# Changing an antibody Fv against a putative signal transducing protein

The target is a putative signal transducing protein from Alphaproteobacteria.

Target sequence: MKEVLRTNDPVRLSYAQSLLNDAGIEGVVLDEGMSTLYGGGLPFIKRRLMVVDEDEAEALRLLAEALPEEE

Starting heavy and light chains, each numbered sequentially: VH: DVQLQESGPGLVKPSQSLSLTCSVTGYSITGGSYWSWIRQFPGNKLEWMGYIKYDGSTEFNPSLKSRFSITRDTSKNQFFLKLNSVTTEDTATYYCTRLSFRFDIMKFWGQGTSVTVSS VL: DIQLTQTTSSLSASLGDRVTISCRASQDIGDELNWYQQKPDGTVKLLIYYASNLQSGVPSRFTASGSGRDYSLAISNLEQEDIATYFCQQDFTLPRTFGGGTKLEIK

The two are predicted to dock like this:
Amino acid sequence: MKEVLRTNDPVRLSYAQSLLNDAGIEGVVLDEGMSTLYGGGLPFIKRRLMVVDEDEAEALRLLAEALPEEE
Amino acid sequence: DVQLQESGPGLVKPSQSLSLTCSVTGYSITGGSYWSWIRQFPGNKLEWMGYIKYDGSTEFNPSLKSRFSITRDTSKNQFFLKLNSVTTEDTATYYCTRLSFRFDIMKFWGQGTSVTVSS
Amino acid sequence: DIQLTQTTSSLSASLGDRVTISCRASQDIGDELNWYQQKPDGTVKLLIYYASNLQSGVPSRFTASGSGRDYSLAISNLEQEDIATYFCQQDFTLPRTFGGGTKLEIK
């Protein structure tokens, strides 16, 4: 599995998932592992959008085209 | 290409307000990114001041309390810093940045603008 | 607030050397540590994001590693253009915070 997006913004996550789904790519959402990291203030809870290795290149292309970001 | 450029006065008197502009070209400030202000004090210490999101909502460094705000003008593709009641401790180089969409990291930086607070 | 400590504030090395810059967090921050290069003219570039990922366009002689509290940036085959100050920065909690910087000079 390859990470293609990591964000605490639910609007971004939902939009990215919709883009992948419309292209027939399955995106799996993993939560950031909080249980290993406690000691201070409340951390950001980030979501990680994952795809299978074979889909990484197409997923990145779709995200770059629809959500313009210099990579 | 995305470009950010800071502008504003280089000198501000104590107790007045500091106002800076970040002019953005190559990407709409409503286009899904977050936009931040960073400052660097004499002696190189960097401080994250806060950001404004694509929807206009904001998050600020608590250390700035109620003195600090970020606003925007979407028709000009600009966002602004306002810092009230400045002292000489607010003397710094101010940078504006764009956070990357996929990872929310400060990827694109302006050139920085120097501000001195002095009588 | 999370404090990031770069214990070496200034570092002197020769062209072609390998140097390592350290950053220690005041608590476990997972992998949420970024590295920035600030050139003498004040321009800032992202080098590394989330502990070990090389930003597009950054030379492969830059590498980084770490997890938990301890992180490092390594620069191999030093070049003149690498004269800069290097900052670590964490995204684990608000406020986002930076290390104090490590200034690299060529002797």

Every structure here is predicted, and every binding outcome is inferred from those structures rather than measured.

## Light Y50D

Would you keep the light Y50D mutant or drop it? Drop it; predicted binding suffers.

Light Tyr50 rests against target Arg6, and with aspartate there, the binder cannot be placed reliably. Although an acid could pair with arginine, the broad aromatic face seems to serve better.

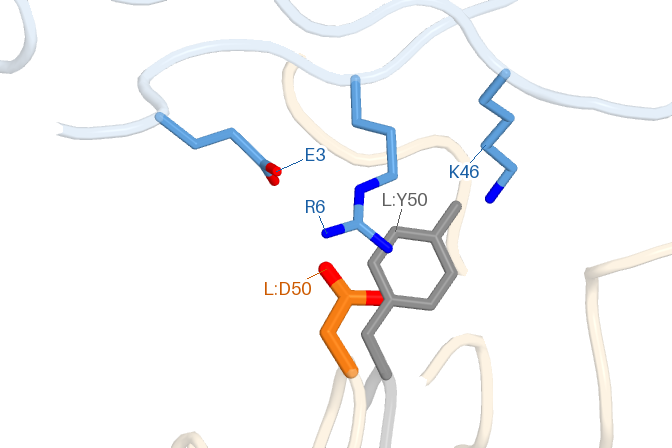
Light Y50D with target Glu3, Arg6 and Lys46, showing the old side chain in gray, the new in orange and the target's residues in blue. Dashes in these pictures mark polar contacts in a single prediction; the text goes by what most predictions agree on, which may be fewer bonds.

## Light L94E

Does light L94E leave binding better or worse than in the current lead? Neither; predicted binding is about equal, so the lead stays.

Light Leu94 lies against target Phe44, whereas glutamate only grazes it. That hydrophobic contact apparently contributes little.

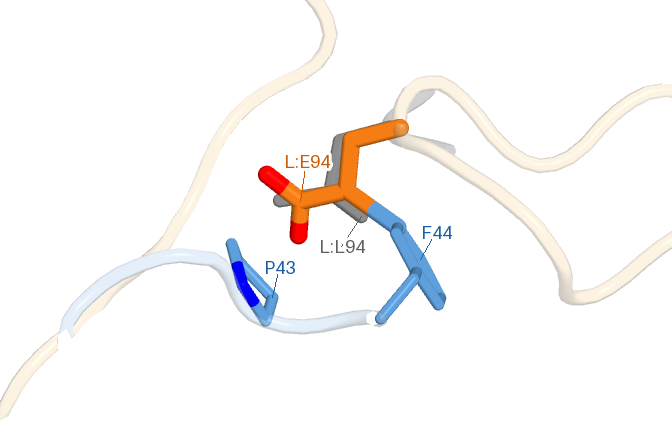
Light L94E with target Pro43 and Phe44.

## Heavy G32T

Which is predicted to bind more tightly, heavy G32T or the current lead? Neither; they look equivalent, and glycine stays.

Both residues hydrogen-bond to target Arg12 through their backbone, which may be why the added side chain makes little difference.

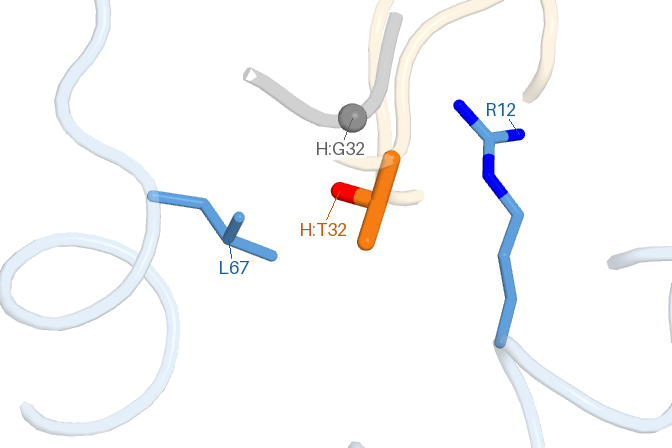
Heavy G32T with target Arg12 and Leu67.

## Heavy D104A and light T93S

Would you keep heavy D104A with light T93S? Drop the pair; predicted binding suffers badly.

Heavy Asp104 hydrogen-bonds to target Thr7 and forms a salt bridge with target Arg12, while light Thr93 only brushes target Leu42 and Phe44. The mutant has no dependable binding arrangement. Losing the carboxylate is the likelier cause, though neither change is tested alone.

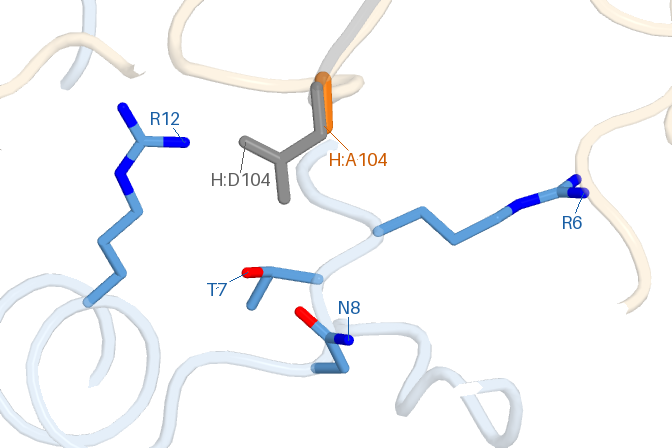
Heavy D104A with target Arg6, Thr7, Asn8 and Arg12.

## Heavy Y54Q and D104L

Does the mutant with heavy Y54Q and D104L bind the target better or worse than the current lead? Far worse in the prediction, so both changes are dropped.

Heavy Tyr54 presses against target Asp9 and hydrogen-bonds to it. Glutamine lacks its ring, and leucine cannot reproduce the polar bonds of heavy Asp104. Either loss could explain why the complex becomes uncertain.

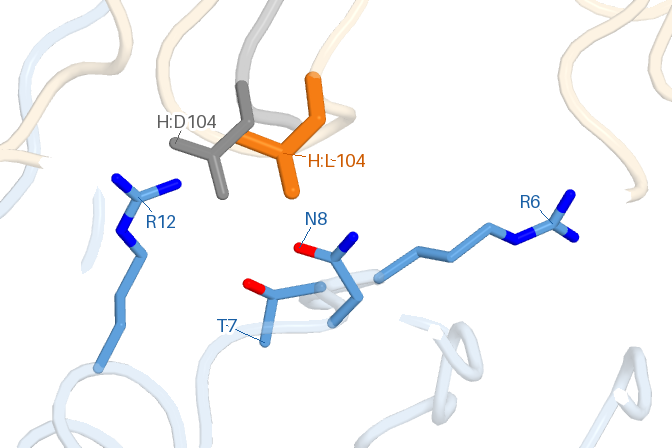
Heavy D104L with target Arg6, Thr7, Asn8 and Arg12.

## Light I29F

Compare light I29F with the current lead: which should bind more tightly? Neither; they are modelled as equivalent, so isoleucine stays.

Neither side chain touches the target consistently. Light Glu32 gains a salt bridge with target Arg6, without evident benefit.

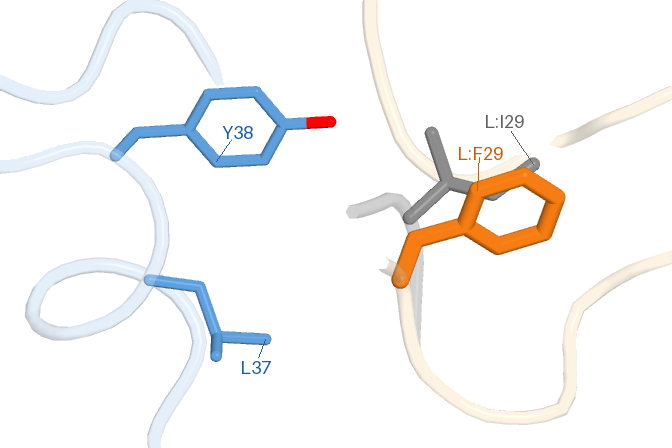
Light I29F with target Leu37 and Tyr38.

## Heavy K107F

Is heavy K107F one to keep or drop? Drop it; computed binding falls sharply.

Heavy Lys107 lies against target Glu70, and the mutant finds no convincing placement. A bulky nonpolar ring may be a poor neighbor for the target's acidic tail.

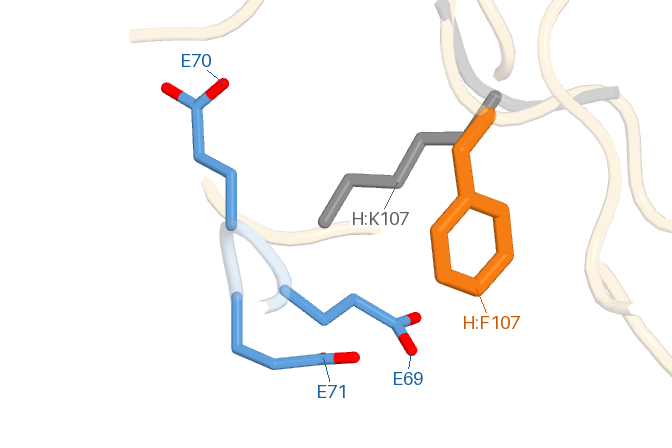
Heavy K107F, laid onto the earlier design's pose, with target Glu69, Glu70 and Glu71.

## Heavy G32D and light D31S

Is binding better or worse with heavy G32D and light D31S? It is predicted to be worse, and the lead stands.

Heavy Gly32 bonds through its backbone to target Arg12. Light Asp31 forms a salt bridge with target Arg6, though it also sits near the like-charged target Glu32. The mutant's contacts are uncertain. Serine gives up the charge needed for that bridge, and aspartate may fit poorly at heavy position 32, but the effects cannot be separated.

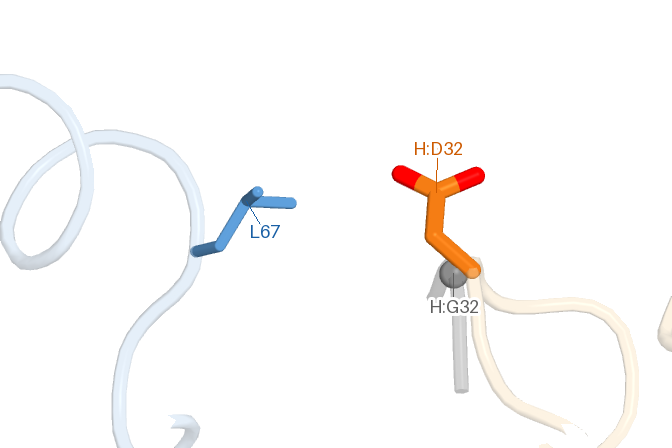
Heavy G32D with target Leu67.

## Light L94T

Which holds the target more tightly, light L94T or the current lead? Neither; the predictions look alike, so leucine stays.

Threonine preserves the packing of light Leu94 against target Phe44. Together with the glutamate result, this suggests a tolerant position.

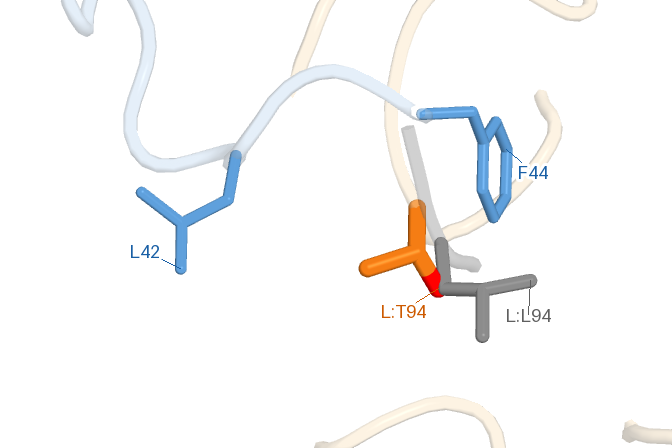
Light L94T with target Leu42 and Phe44.

## Heavy Y54F and light S56A

Would you keep or drop heavy Y54F with light S56A? Drop them; predicted binding is much poorer.

Phenylalanine retains the ring of heavy Tyr54 but lacks the hydroxyl that bonds to target Asp9. Light Ser56 scarcely reaches target Glu71. No reliable complex emerges, and the tyrosine hydroxyl is the main suspect, although the light change could contribute.

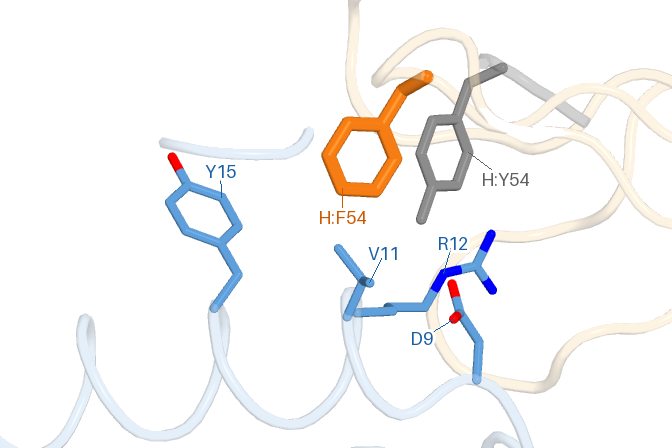
Heavy Y54F with target Asp9, Val11, Arg12 and Tyr15.

## Heavy K107E

Does heavy K107E leave the binder holding the target better or worse than the current lead? Better, by prediction, and this mutant becomes the current lead.

Heavy Lys107 rests against target Glu70, whereas the new glutamate sits near target Glu65, a like charge. The binder shifts: heavy Phe103 meets target Val4, light Glu32 gains a salt bridge with target Arg6, and heavy Asp104 loses its hydrogen bond to target Thr7.

The local contact does not explain the gain, which may come from the shift. Both charged residues tried here fare better than phenylalanine.

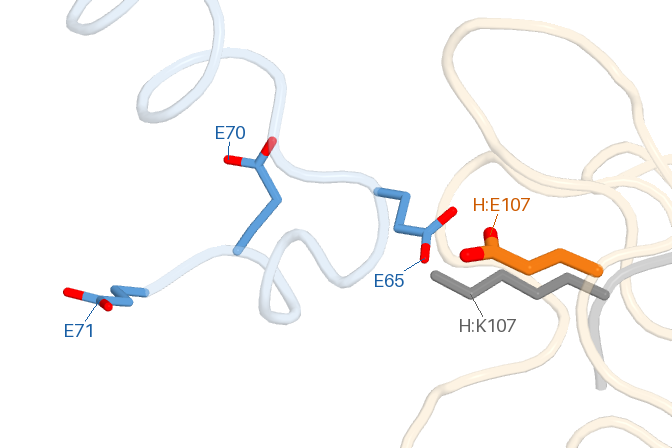
Heavy K107E with target Glu65, Glu70 and Glu71.

## Heavy F101Q and light F92G

Which is expected to bind more tightly, the current lead or a mutant adding heavy F101Q and light F92G? The mutant, so both changes carry forward.

Heavy Phe101 nestles against target Leu5, Arg12, Tyr15, Glu65 and Leu67. Glutamine keeps the packing with target Arg12 and Leu67 and the backbone bond to Arg12. Its amide also bonds to the backbone of target Pro68, and its own backbone to target Glu69. Light Gly92, like Phe92, pairs backbone to backbone with target Phe44.

The binder shifts again, and heavy Tyr27 gains contacts with target Pro68 and Glu69. Some packing disappears, including heavy Phe103 against target Val4. A better hold on the tail may outweigh such losses, but neither change can be credited alone.

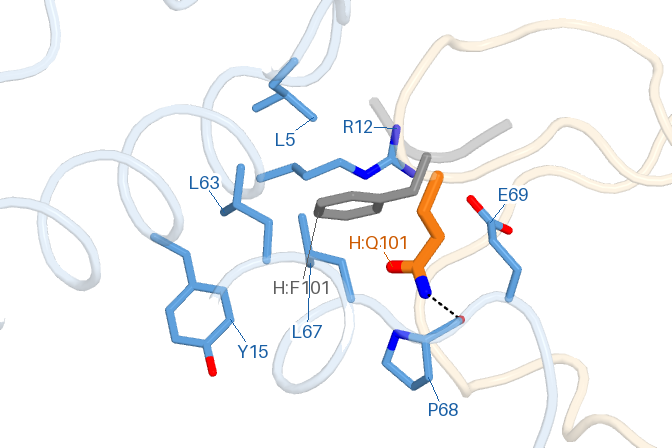
Heavy F101Q with target Leu5, Arg12, Tyr15, Leu63, Leu67, Pro68 and Glu69.

## Heavy F108H and light P95T

Would you keep heavy F108H with light P95T? Keep them; predicted binding improves, and both join the lead.

Heavy His108 only skims target Glu69, as phenylalanine does, and neither residue at light position 95 makes lasting contact with the target. Light Arg96 loses its packing against target Phe44. These contacts do not explain the improvement.

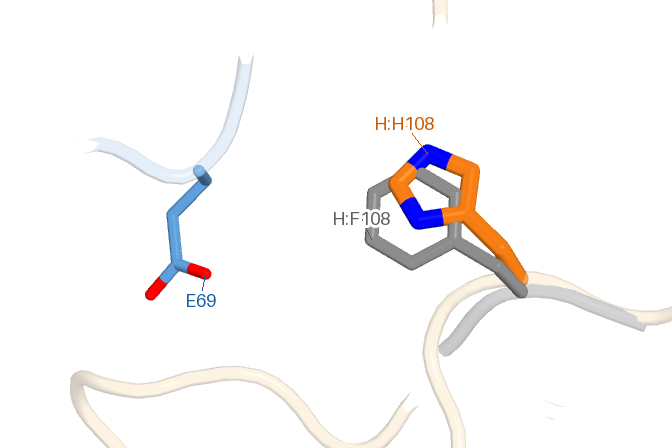
Heavy F108H with target Glu69.

## Heavy Q101D and R102L

With heavy Q101D and R102L, is binding better or worse than in the current lead? Far worse, as modelled, so neither change is kept.

Heavy Asp101 retains only the backbone bond to target Arg12. Heavy Leu102 keeps the backbone pairing with target Arg6 and lies against target Leu5, Leu63 and Leu67, but lacks the bonds heavy Arg102 makes to target Val4 and Glu69. As the binder shifts, heavy Tyr27 loses its hold on target Pro68 through Glu70. The new contacts apparently cannot replace this network, though each change's share is unknown.

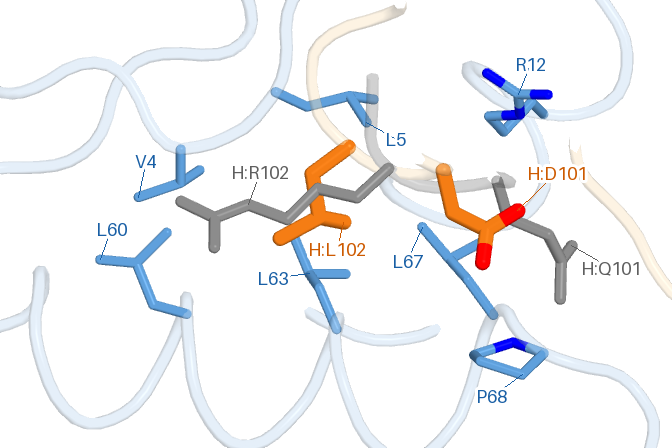
Heavy R102L and Q101D with target Val4, Leu5, Arg12, Leu60, Leu63, Leu67 and Pro68.

## Heavy S100R

Compare heavy S100R with the current lead: which is predicted to bind more tightly? The lead, by a wide margin, so serine stays.

Heavy Ser100 lightly touches target Arg12 and Glu69, and the mutant's placement is unresolved. Arginine might crowd the loop or repel target Arg12.

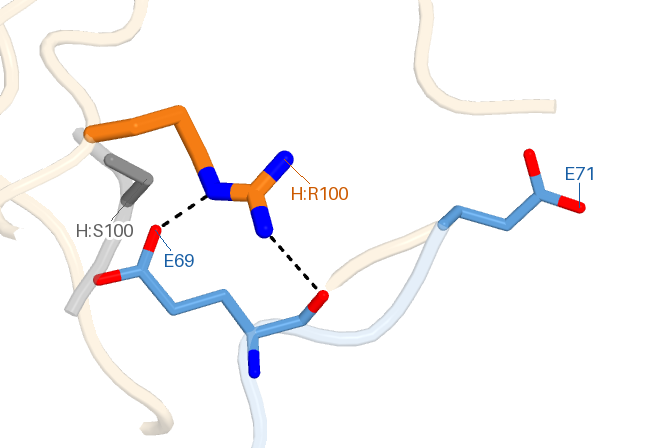
Heavy S100R with target Glu69 and Glu71.

## The resulting design

The best design carries heavy F101Q, K107E and F108H with light F92G and P95T. It is predicted to bind far better than the start, with a confidently modelled interface.

Its sequence: VH: DVQLQESGPGLVKPSQSLSLTCSVTGYSITGGSYWSWIRQFPGNKLEWMGYIKYDGSTEFNPSLKSRFSITRDTSKNQFFLKLNSVTTEDTATYYCTRLSQRFDIMEHWGQGTSVTVSS VL: DIQLTQTTSSLSASLGDRVTISCRASQDIGDELNWYQQKPDGTVKLLIYYASNLQSGVPSRFTASGSGRDYSLAISNLEQEDIATYFCQQDGTLTRTFGGGTKLEIK

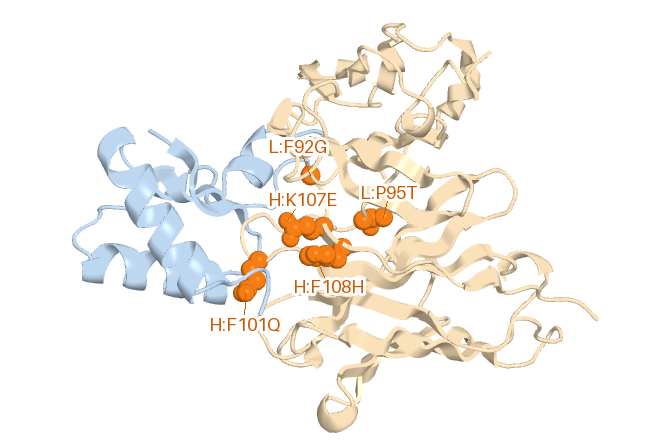
The whole final complex, with the target pale blue, the binder pale orange and side chains that differ from the start as orange spheres.

## What this target wants from a binder

The predictions favor a largely polar grip centered on the heavy chain's third hypervariable loop. Heavy Asp104 supplies an acid for target Arg12, heavy Arg102 bonds to the target strand at Val4 and Arg6, and heavy Gln101 offers an amide to the tail, alongside heavy Tyr27 and Arg98. Heavy Tyr34 and Tyr54 present hydroxyls to target Asp9.

On the light chain, the favored design meets target Arg6 and Lys46 with the aromatic Tyr50 and the acids Asp31, Glu32 and Asp91. Light position 94 looks permissive, and light position 92 makes its backbone bond without a side chain.

The predictions argue against nonpolar replacements for heavy Asp104, removing the hydroxyl of heavy Tyr54, and combining heavy Q101D with R102L, though all that evidence comes from paired changes. Single changes argue against aspartate at light 50, arginine at heavy 100 and phenylalanine at heavy 107, where glutamate is favored despite the nearby target acids.